Client: How does an antibody grip a mostly helical surface where asparagines, serines and acidic side chains surround a few hydrophobic ones? Any polar group it buries gives up water and needs a new partner. My target is a kinesin light chain sequence from leotiomyceta.

Target: METSKTTLGVDHPDTLTSIANLASTFWNQGRWEEAEQLQVLVTETSKTKLGVDHPSTLTSMDNLASTYIDQDQWQEAEQLQVLVMERSKTKLGVDHPDTLTSMANLAFT

Starting antibody Fv, numbered sequentially along each chain: VH: QVQLVQSGAEVKKPGSSVKVSCKASGGTFSKYAFSWVRQAPGQGLEWMGGIIPDVDDINYAQKFQGRVTITADESTSTAYMELSSLRSEDTAVYYCARDLGPGFPGGLGYWGRGTLVTVSS VL: DIQMTQSPSTLSASVGDRVTITCRASEGKSIFLAWYQQKPGKAPKLLIYKASYLQSGVPSRFSGSRSGTEFTLTISSLQPDDFATYYCQQYRGGTWTFGGGTKVEIK

Computed backbone of the complex, before any changes:
Amino acid sequence: METSKTTLGVDHPDTLTSIANLASTFWNQGRWEEAEQLQVLVTETSKTKLGVDHPSTLTSMDNLASTYIDQDQWQEAEQLQVLVMERSKTKLGVDHPDTLTSMANLAFT
Amino acid sequence: QVQLVQSGAEVKKPGSSVKVSCKASGGTFSKYAFSWVRQAPGQGLEWMGGIIPDVDDINYAQKFQGRVTITADESTSTAYMELSSLRSEDTAVYYCARDLGPGFPGGLGYWGRGTLVTVSS
Amino acid sequence: DIQMTQSPSTLSASVGDRVTITCRASEGKSIFLAWYQQKPGKAPKLLIYKASYLQSGVPSRFSGSRSGTEFTLTISSLQPDDFATYYCQQYRGGTWTFGGGTKVEIK
């Protein structure tokens, strides 16, 4: 248990949440590559365990997009935001508030 | 249901310190970001600082660096803000607030009712 | 810390008006901006997060948008309940920064 607190194992939801918080800490410190590495892990694990359409997975994609923007990787950010928008349209419908919100975010990038 | 219960109003003399508490319920305390925001009478909102207890990530606004200390006690699910070297300009309502979710900040979705701190001689 | 310039500081409007409030950030990479409504004697209420996501329970007449470093809160048809003070707040580098606020008053 204590070892899993310090490892990057992501089978448990609490561990995944802690990794996301650590990524935020790295982002706050301007450690973009370290934040990205953790955010990719959170995103890929969330896709596998929860599915691409899960709100937590979509949130992690938005967070990763923000880290790409700070690294001037605008194409990578746009690709994620297009995916978030498309999954929101398919799952929730074109007129859903979350879908409209994702369209606005995409327009920004 | 998320609730943030703050300690009661305080009257303080210049030069002293105040410590305001914020007890959280309705979720896993250590995973969320907690912020302290103040508002002087007739003025706007000022973010003072925040903490993510899980990863011990503490940040302060530049204006308050050196005078504010933010801590958390996971065993009681309580966040604290201590402001030292009080001046009359520190008279304000002090709010605690919690982010919508863990990971990355979304916005301060849950707010305490505020604690009035009055600094007068 | 990022500087947030919020305008106007005060806005007079009538029920049914379209209201637009603007915040400009001194630098423009972060997508983490929130909008809050505050009524006298009450804690702020989150309306919009991540620039354009509508918080649960907030009426659809509220919307947020962004163009470059400029963020906009729009109320499409002002209602009596909407007379309040509005604040933007941007997150960058571990810190949040509030705008100066916009008081929306009855004309």

Consultant: All structures and binding effects here are computed, not measured. Each design is compared with the template, the best so far, which changes only when I say so.

Client: Heavy-chain Val55 packs against target Asn21 and Leu22. Suppose p.Val55Leu is introduced. What happens to binding?

Consultant: It is predicted to weaken. Leucine keeps only Asn21, and heavy-chain Ile52 and Asp57 lose contacts too, suggesting that the longer side chain unsettles CDR-H2.

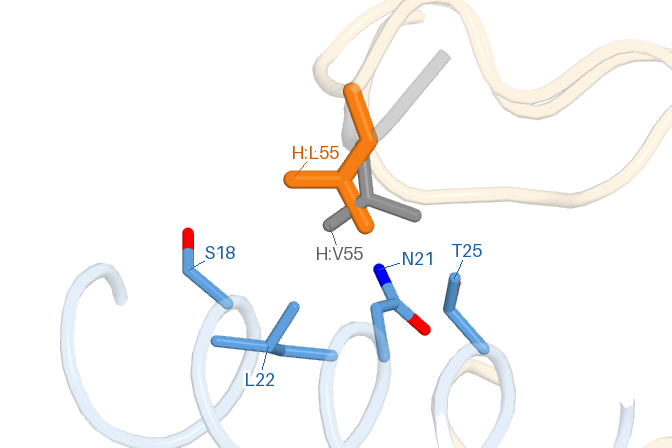
Heavy-chain p.Val55Leu near target Asn21 and Leu22, with the old side chain gray, the new orange and the target blue. Throughout, dashed lines are the polar contacts of just the one model drawn; the text goes by what most predictions agree on, which may be fewer bonds.

Client: Light-chain Lys29 lies against target Ile69 and forms a salt bridge with Asp72. How does binding shift with p.Lys29Tyr?

Consultant: Downward, in the prediction. Tyrosine only grazes target Ile69 and Asp70; this acidic patch probably favors a positive charge.

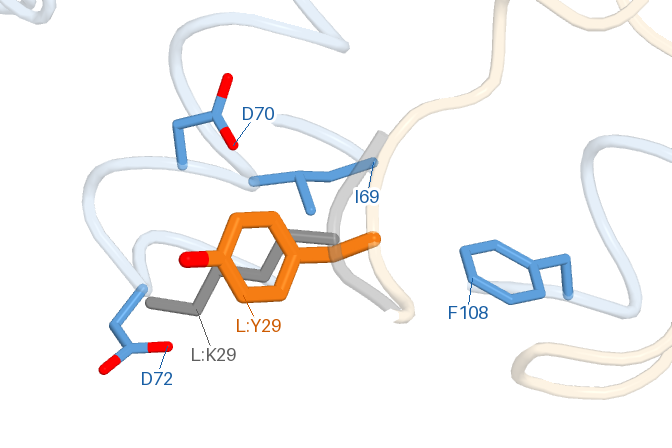
Light-chain p.Lys29Tyr near target Ile69, Asp70 and Asp72.

Client: Light-chain Tyr91 rests on target Trp27 and hydrogen-bonds to Asn28. Is p.Tyr91Trp worth keeping?

Consultant: No, predicted binding declines sharply. No reliable bound arrangement emerges, so I can only infer that the larger ring, lacking tyrosine's hydroxyl, fits poorly.

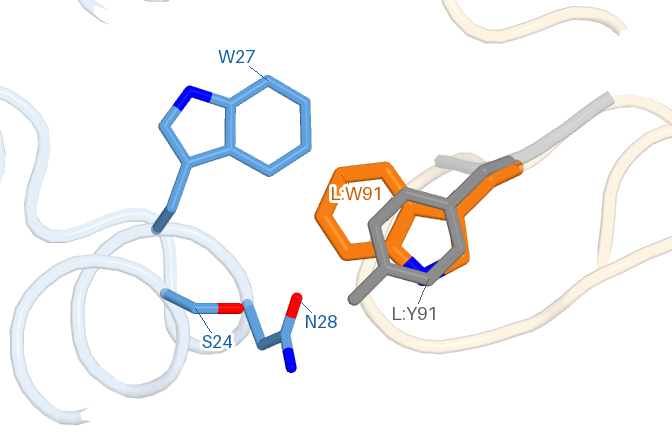
Light-chain p.Tyr91Trp near target Trp27 and Asn28.

Client: Heavy-chain Phe104 packs against target Ser24, Trp27 and Asn63, while Gly106 makes no lasting contact. How does p.Phe104Ser + p.Gly106Gln change the interaction?

Consultant: It is expected to strengthen it, and this becomes the template. Ser104 hydrogen-bonds to target Asn63, Gln106 finds no steady partner, and light-chain Tyr91 gains packing on target Asn28. A small polar residue may suit this spot, though neither mutation is isolated.

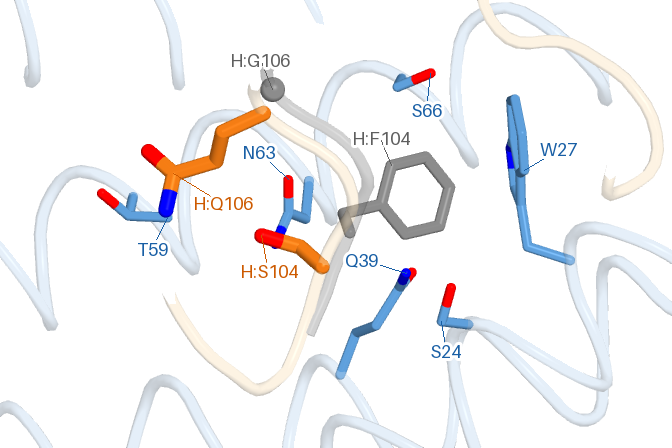
Heavy-chain p.Phe104Ser + p.Gly106Gln near target Ser24, Trp27 and Asn63.

Client: Heavy-chain Lys31 touches target Thr17 and hydrogen-bonds to Asp14, Ser18 and Asn21; light-chain Lys29 pairs with target Asp72. Is heavy-chain p.Lys31Arg + light-chain p.Lys29His enhancing or reducing for affinity?

Consultant: Expected to be reducing. Arginine gains a salt bridge to target Asp14 but drops Ser18, while histidine loses the Asp72 bridge. That loss may matter, as it seems to with tyrosine.

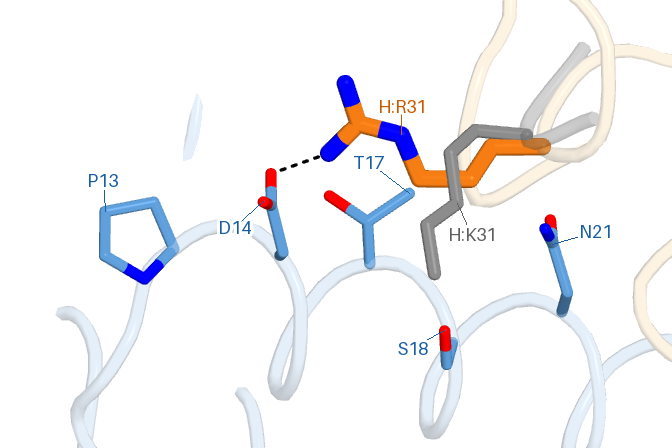
Heavy-chain p.Lys31Arg near target Asp14, Thr17 and Ser18.

Client: Heavy-chain Asp54 hydrogen-bonds to target Ser18. Suppose we make p.Asp54Asn?

Consultant: Predicted binding weakens. Asparagine bonds to target Asn21 instead, and heavy-chain Lys31 loses its bonds to target Asp14 and Ser18. The carboxylate probably accepts the serine's hydrogen bond better and may help position the lysine.

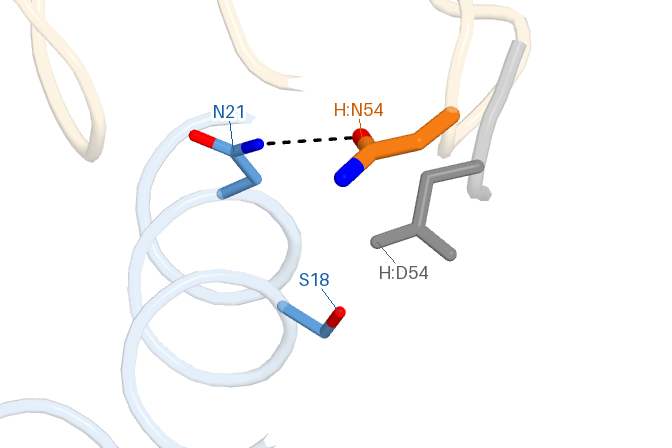
Heavy-chain p.Asp54Asn near target Ser18 and Asn21.

Client: Heavy-chain Val55 contacts target Asn21 and Leu22, light-chain Leu54 target Pro97, and light-chain Tyr91 target Trp27 and Asn28. How does binding shift with heavy-chain p.Val55Pro + light-chain p.Leu54Phe + p.Tyr91Arg?

Consultant: Steeply downward, by prediction. Phe54 keeps target Pro97, but Pro55 loses Leu22, and Arg91 bonds to Asn28 without packing against it. Heavy-chain Ile52 and Asp54 also lose contacts. Disturbed packing in both chains may contribute.

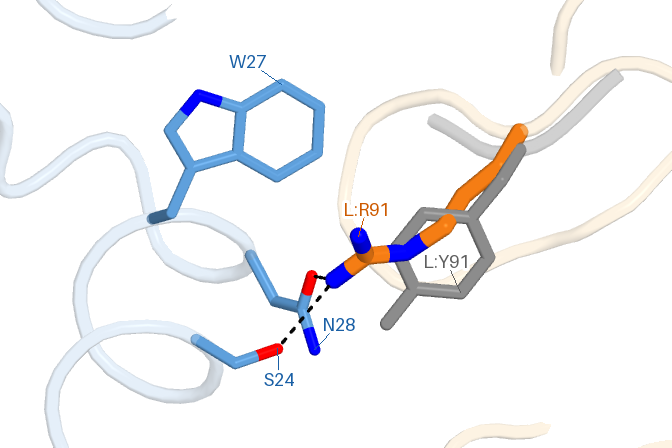
Light-chain p.Tyr91Arg near target Trp27 and Asn28.

Client: Heavy-chain Lys31 still engages target Asp14, Thr17, Ser18 and Asn21. Is p.Lys31Leu worth adopting?

Consultant: Yes, predicted binding improves, and the template takes it on. Leucine packs against target Asp14 and Thr17 and keeps the backbone bond to Asn21, while heavy-chain Asp54 settles against target Ser18. Packing without the cost of stripping water from a charge plausibly outweighs the lost hydrogen bonds.

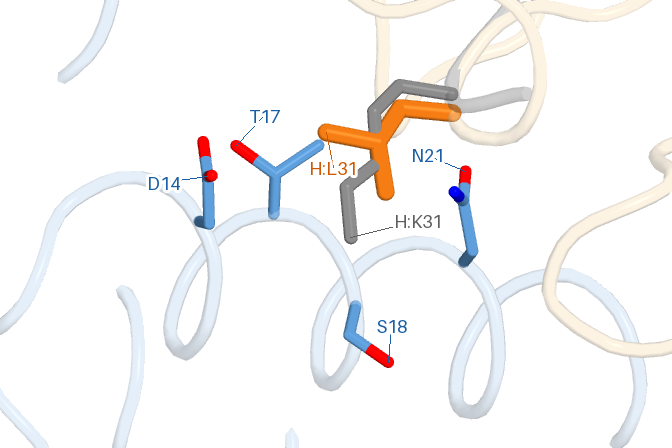
Heavy-chain p.Lys31Leu near target Asp14, Thr17 and Asn21.

Client: Heavy-chain Ile52 leans on target Asn21. Light-chain Tyr91 holds target Trp27 and Asn28, which light-chain Gly93 just brushes. How does heavy-chain p.Ile52Ser + light-chain p.Tyr91Glu + p.Gly93His change the interaction?

Consultant: It is predicted to weaken it greatly. His93 reaches target Trp32, but Ser52 loses Asn21 and Glu91 loses Asn28. Glutamate beside a tryptophan on an acidic target seems unfavorable, though the blame cannot be divided.

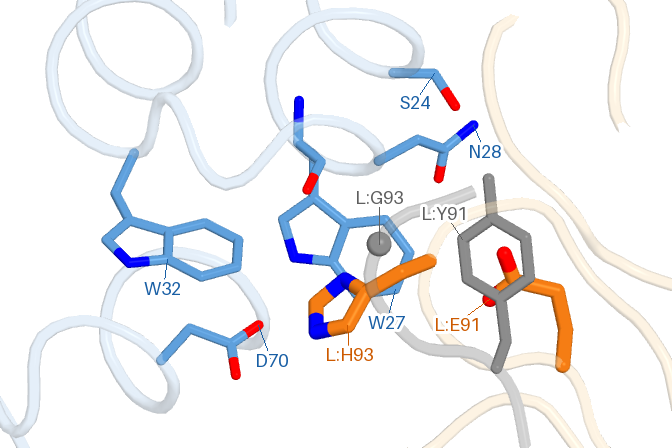
Light-chain p.Tyr91Glu + p.Gly93His near target Trp27, Asn28 and Trp32.

Client: Heavy-chain Leu31 covers target Asp14 and Thr17, and heavy-chain Gln106 skims target Thr59. Is p.Leu31Lys + p.Gln106Phe enhancing or reducing?

Consultant: Expected to be strongly reducing, with no trustworthy placement on the target. An earlier template accommodates Lys31, so Phe106 is the likelier disruptor, perhaps by distorting CDR-H3.

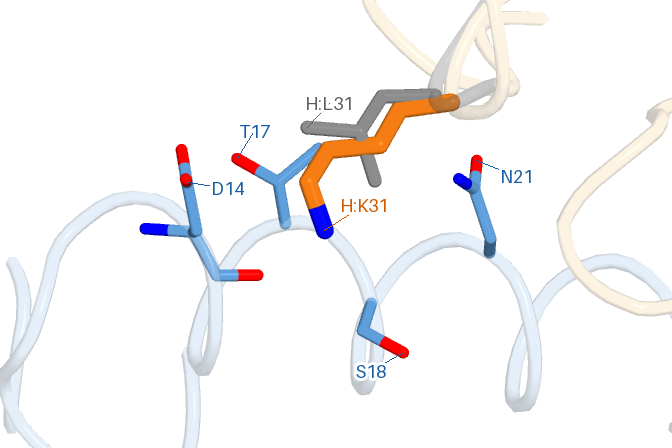
Heavy-chain p.Leu31Lys, overlaid on the earlier design's pose, near target Asp14 and Thr17.

Client: Light-chain Tyr53 hydrogen-bonds to target Asp62. Suppose p.Tyr53Phe is introduced?

Consultant: Little change is predicted, so the template stays. Without its hydroxyl, the ring packs against target Asp98 and Thr101, which may offset the lost bond.

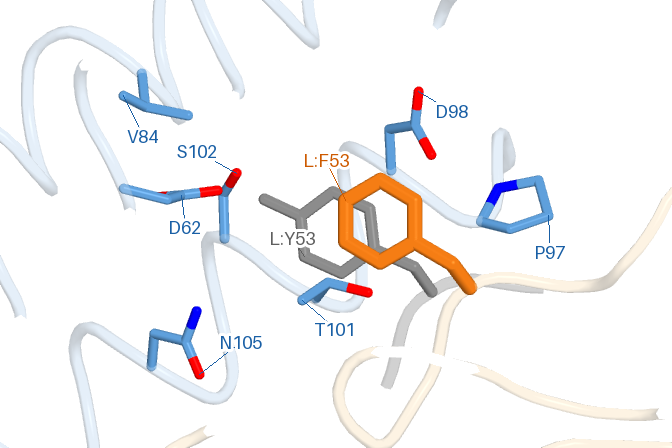
Light-chain p.Tyr53Phe near target Asp62, Asp98 and Thr101.

Client: Light-chain Ile31 sits against target Asp62 and Ser66. How does binding shift with p.Ile31Met?

Consultant: Hardly at all in the prediction. Methionine keeps target Ser66 and trades Asp62 for Ile69, apparently an even exchange.

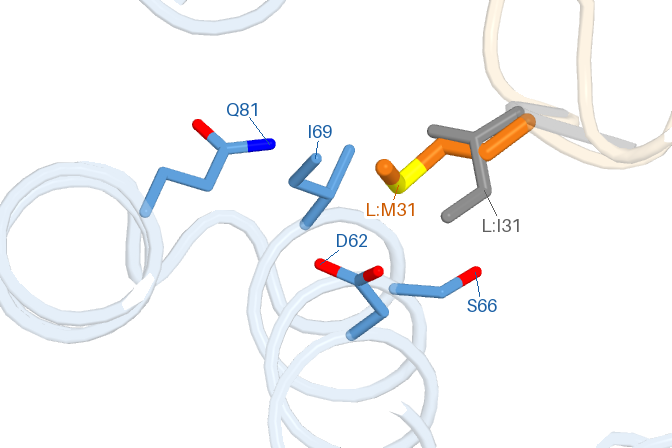
Light-chain p.Ile31Met near target Asp62, Ser66 and Ile69.

Client: Light-chain Arg92 forms a salt bridge with target Asp70. Is p.Arg92Leu worth keeping?

Consultant: No, predicted binding falls sharply. Leucine makes no lasting contact, so the charge pair is probably a major anchor.

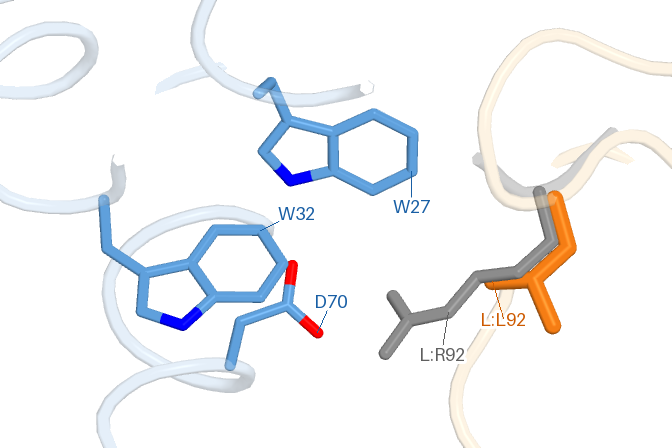
Light-chain p.Arg92Leu near target Trp27 and Asp70.

Client: Heavy-chain Leu31 packs against target Asp14 and Thr17, and the backbone of light-chain Gly94 bonds to target Asn28. How does heavy-chain p.Leu31Ala + light-chain p.Gly94Glu change the interaction?

Consultant: It is expected to weaken it. Alanine retains only its backbone bond to target Asn21. Glu94 moves onto target Gln29, and light-chain Gly93 takes over the Asn28 bond. Lost packing or the rearranged CDR-L3 could be responsible.

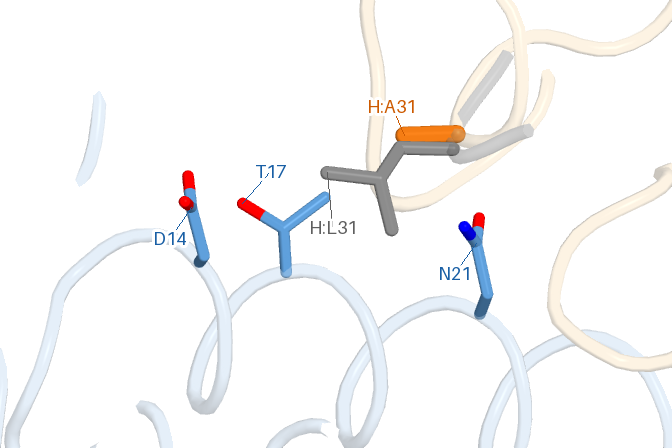
Heavy-chain p.Leu31Ala near target Asp14, Thr17 and Asn21.

Client: In the heavy chain, Asp54 bonds to target Ser18 and Asn21, Val55 touches target Asn21 and Leu22, and Asp57 bonds to target Thr25 and Asn28. Is p.Asp54Asn + p.Val55Asn + p.Asp57Leu enhancing or reducing?

Consultant: Expected to be strongly reducing. Asn54 and Leu57 merely brush the target, and Asn55 has no steady partner. CDR-H2 seems to need its pattern of hydrogen-bond acceptors flanking a hydrophobic side chain.

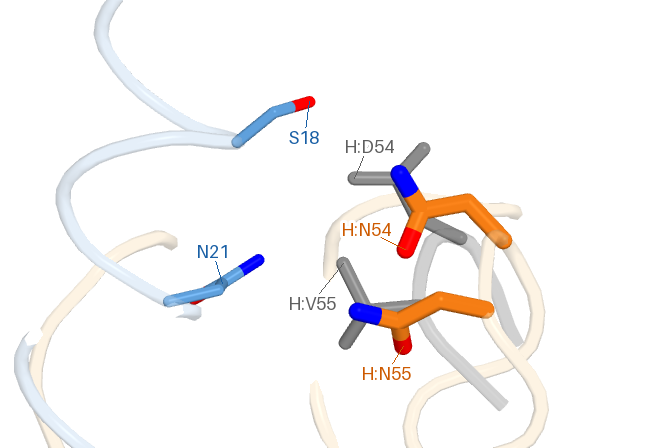
Heavy-chain p.Asp54Asn + p.Val55Asn near target Ser18 and Asn21, with the old binder overlaid on the new pose.

Client: Heavy-chain Leu31 contacts target Asp14 and Thr17, light-chain Phe32 contacts target Trp27 and Ser66, and light-chain Leu54 now has no steady partner. Suppose we make heavy-chain p.Leu31Pro + light-chain p.Phe32Tyr + p.Leu54Trp?

Consultant: Predicted binding weakens. Tyr32 adds a hydrogen bond to target Asn63 and Trp54 reaches Pro97, but Pro31 gives up leucine's packing and heavy-chain Val55 loses target Leu22. The losses may outweigh the gains.

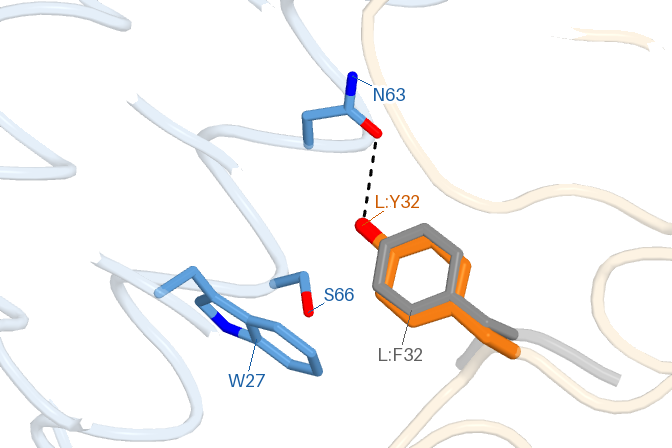
Light-chain p.Phe32Tyr near target Trp27, Asn63 and Ser66.

Client: Heavy-chain Ala33 has no lasting contact, light-chain Phe32 rests on target Trp27 and Ser66, and light-chain Ser52 touches target Thr101 and bonds to it through its backbone. How does binding shift with heavy-chain p.Ala33Asp + light-chain p.Phe32Tyr + p.Ser52Val?

Consultant: Upward, in the prediction, making this the template. Tyr32 keeps its packing and bonds to target Asn63, as the backbone of heavy-chain Gly103 now does. Val52 packs against target Ser102; contacts reveal no role for Asp33. Satisfying Asn63 may help, but tyrosine also appears in the preceding design and cannot take sole credit.

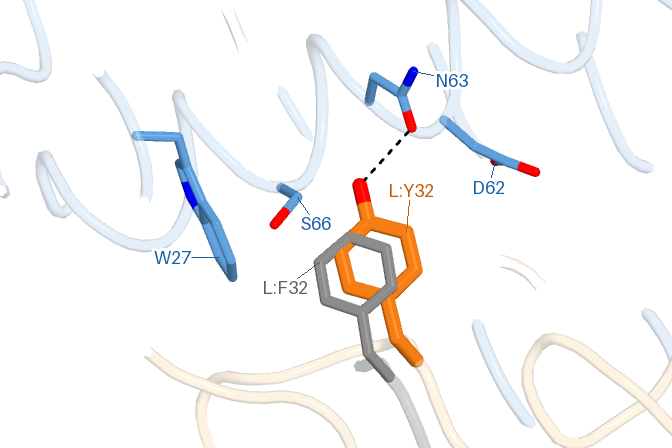
Light-chain p.Phe32Tyr near target Trp27, Asp62, Asn63 and Ser66.

Client: Which design is best overall?

Consultant: That one, with heavy-chain p.Lys31Leu + p.Ala33Asp + p.Phe104Ser + p.Gly106Gln and light-chain p.Phe32Tyr + p.Ser52Val. It is predicted to bind far better than the start, with a confidently modelled interface.

Final sequence: VH: QVQLVQSGAEVKKPGSSVKVSCKASGGTFSLYDFSWVRQAPGQGLEWMGGIIPDVDDINYAQKFQGRVTITADESTSTAYMELSSLRSEDTAVYYCARDLGPGSPQGLGYWGRGTLVTVSS VL: DIQMTQSPSTLSASVGDRVTITCRASEGKSIYLAWYQQKPGKAPKLLIYKAVYLQSGVPSRFSGSRSGTEFTLTISSLQPDDFATYYCQQYRGGTWTFGGGTKVEIK

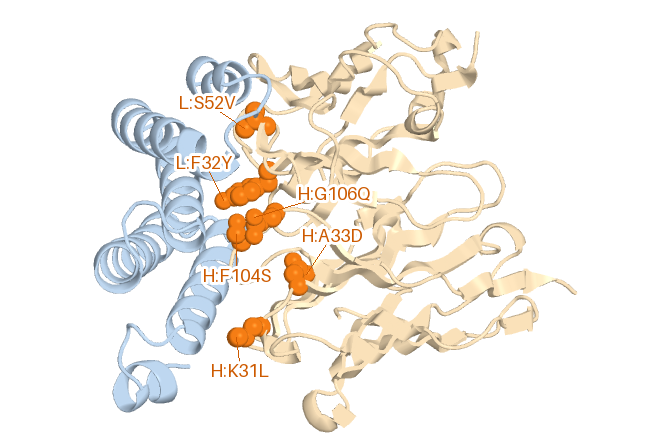
The final complex, with the target pale blue, the binder pale orange and side chains differing from the start as orange spheres.

Client: What does this target want from a binder?

Consultant: The predictions favor positive charges at light-chain 92 and 29, facing target Asp70 and Asp72, and tyrosine at light-chain 91 against target Trp27 and Asn28. Along the target helix from Asp14 to Thr25, they favor heavy-chain Leu31 and compact Val55 for packing, with Asp54 accepting a hydrogen bond. Heavy-chain Ile52 and Asp57 seem worth retaining, and heavy-chain Ser104 and light-chain Tyr32 supply hydroxyls to target Asn63, though these four change only alongside other mutations. Light-chain 31 and 53 tolerate the conservative swaps tried.

The predictions argue against removing either positive charge, replacing light-chain Tyr91, neutralizing heavy-chain Asp54, lengthening heavy-chain Val55 or, probably, placing phenylalanine at heavy-chain 106.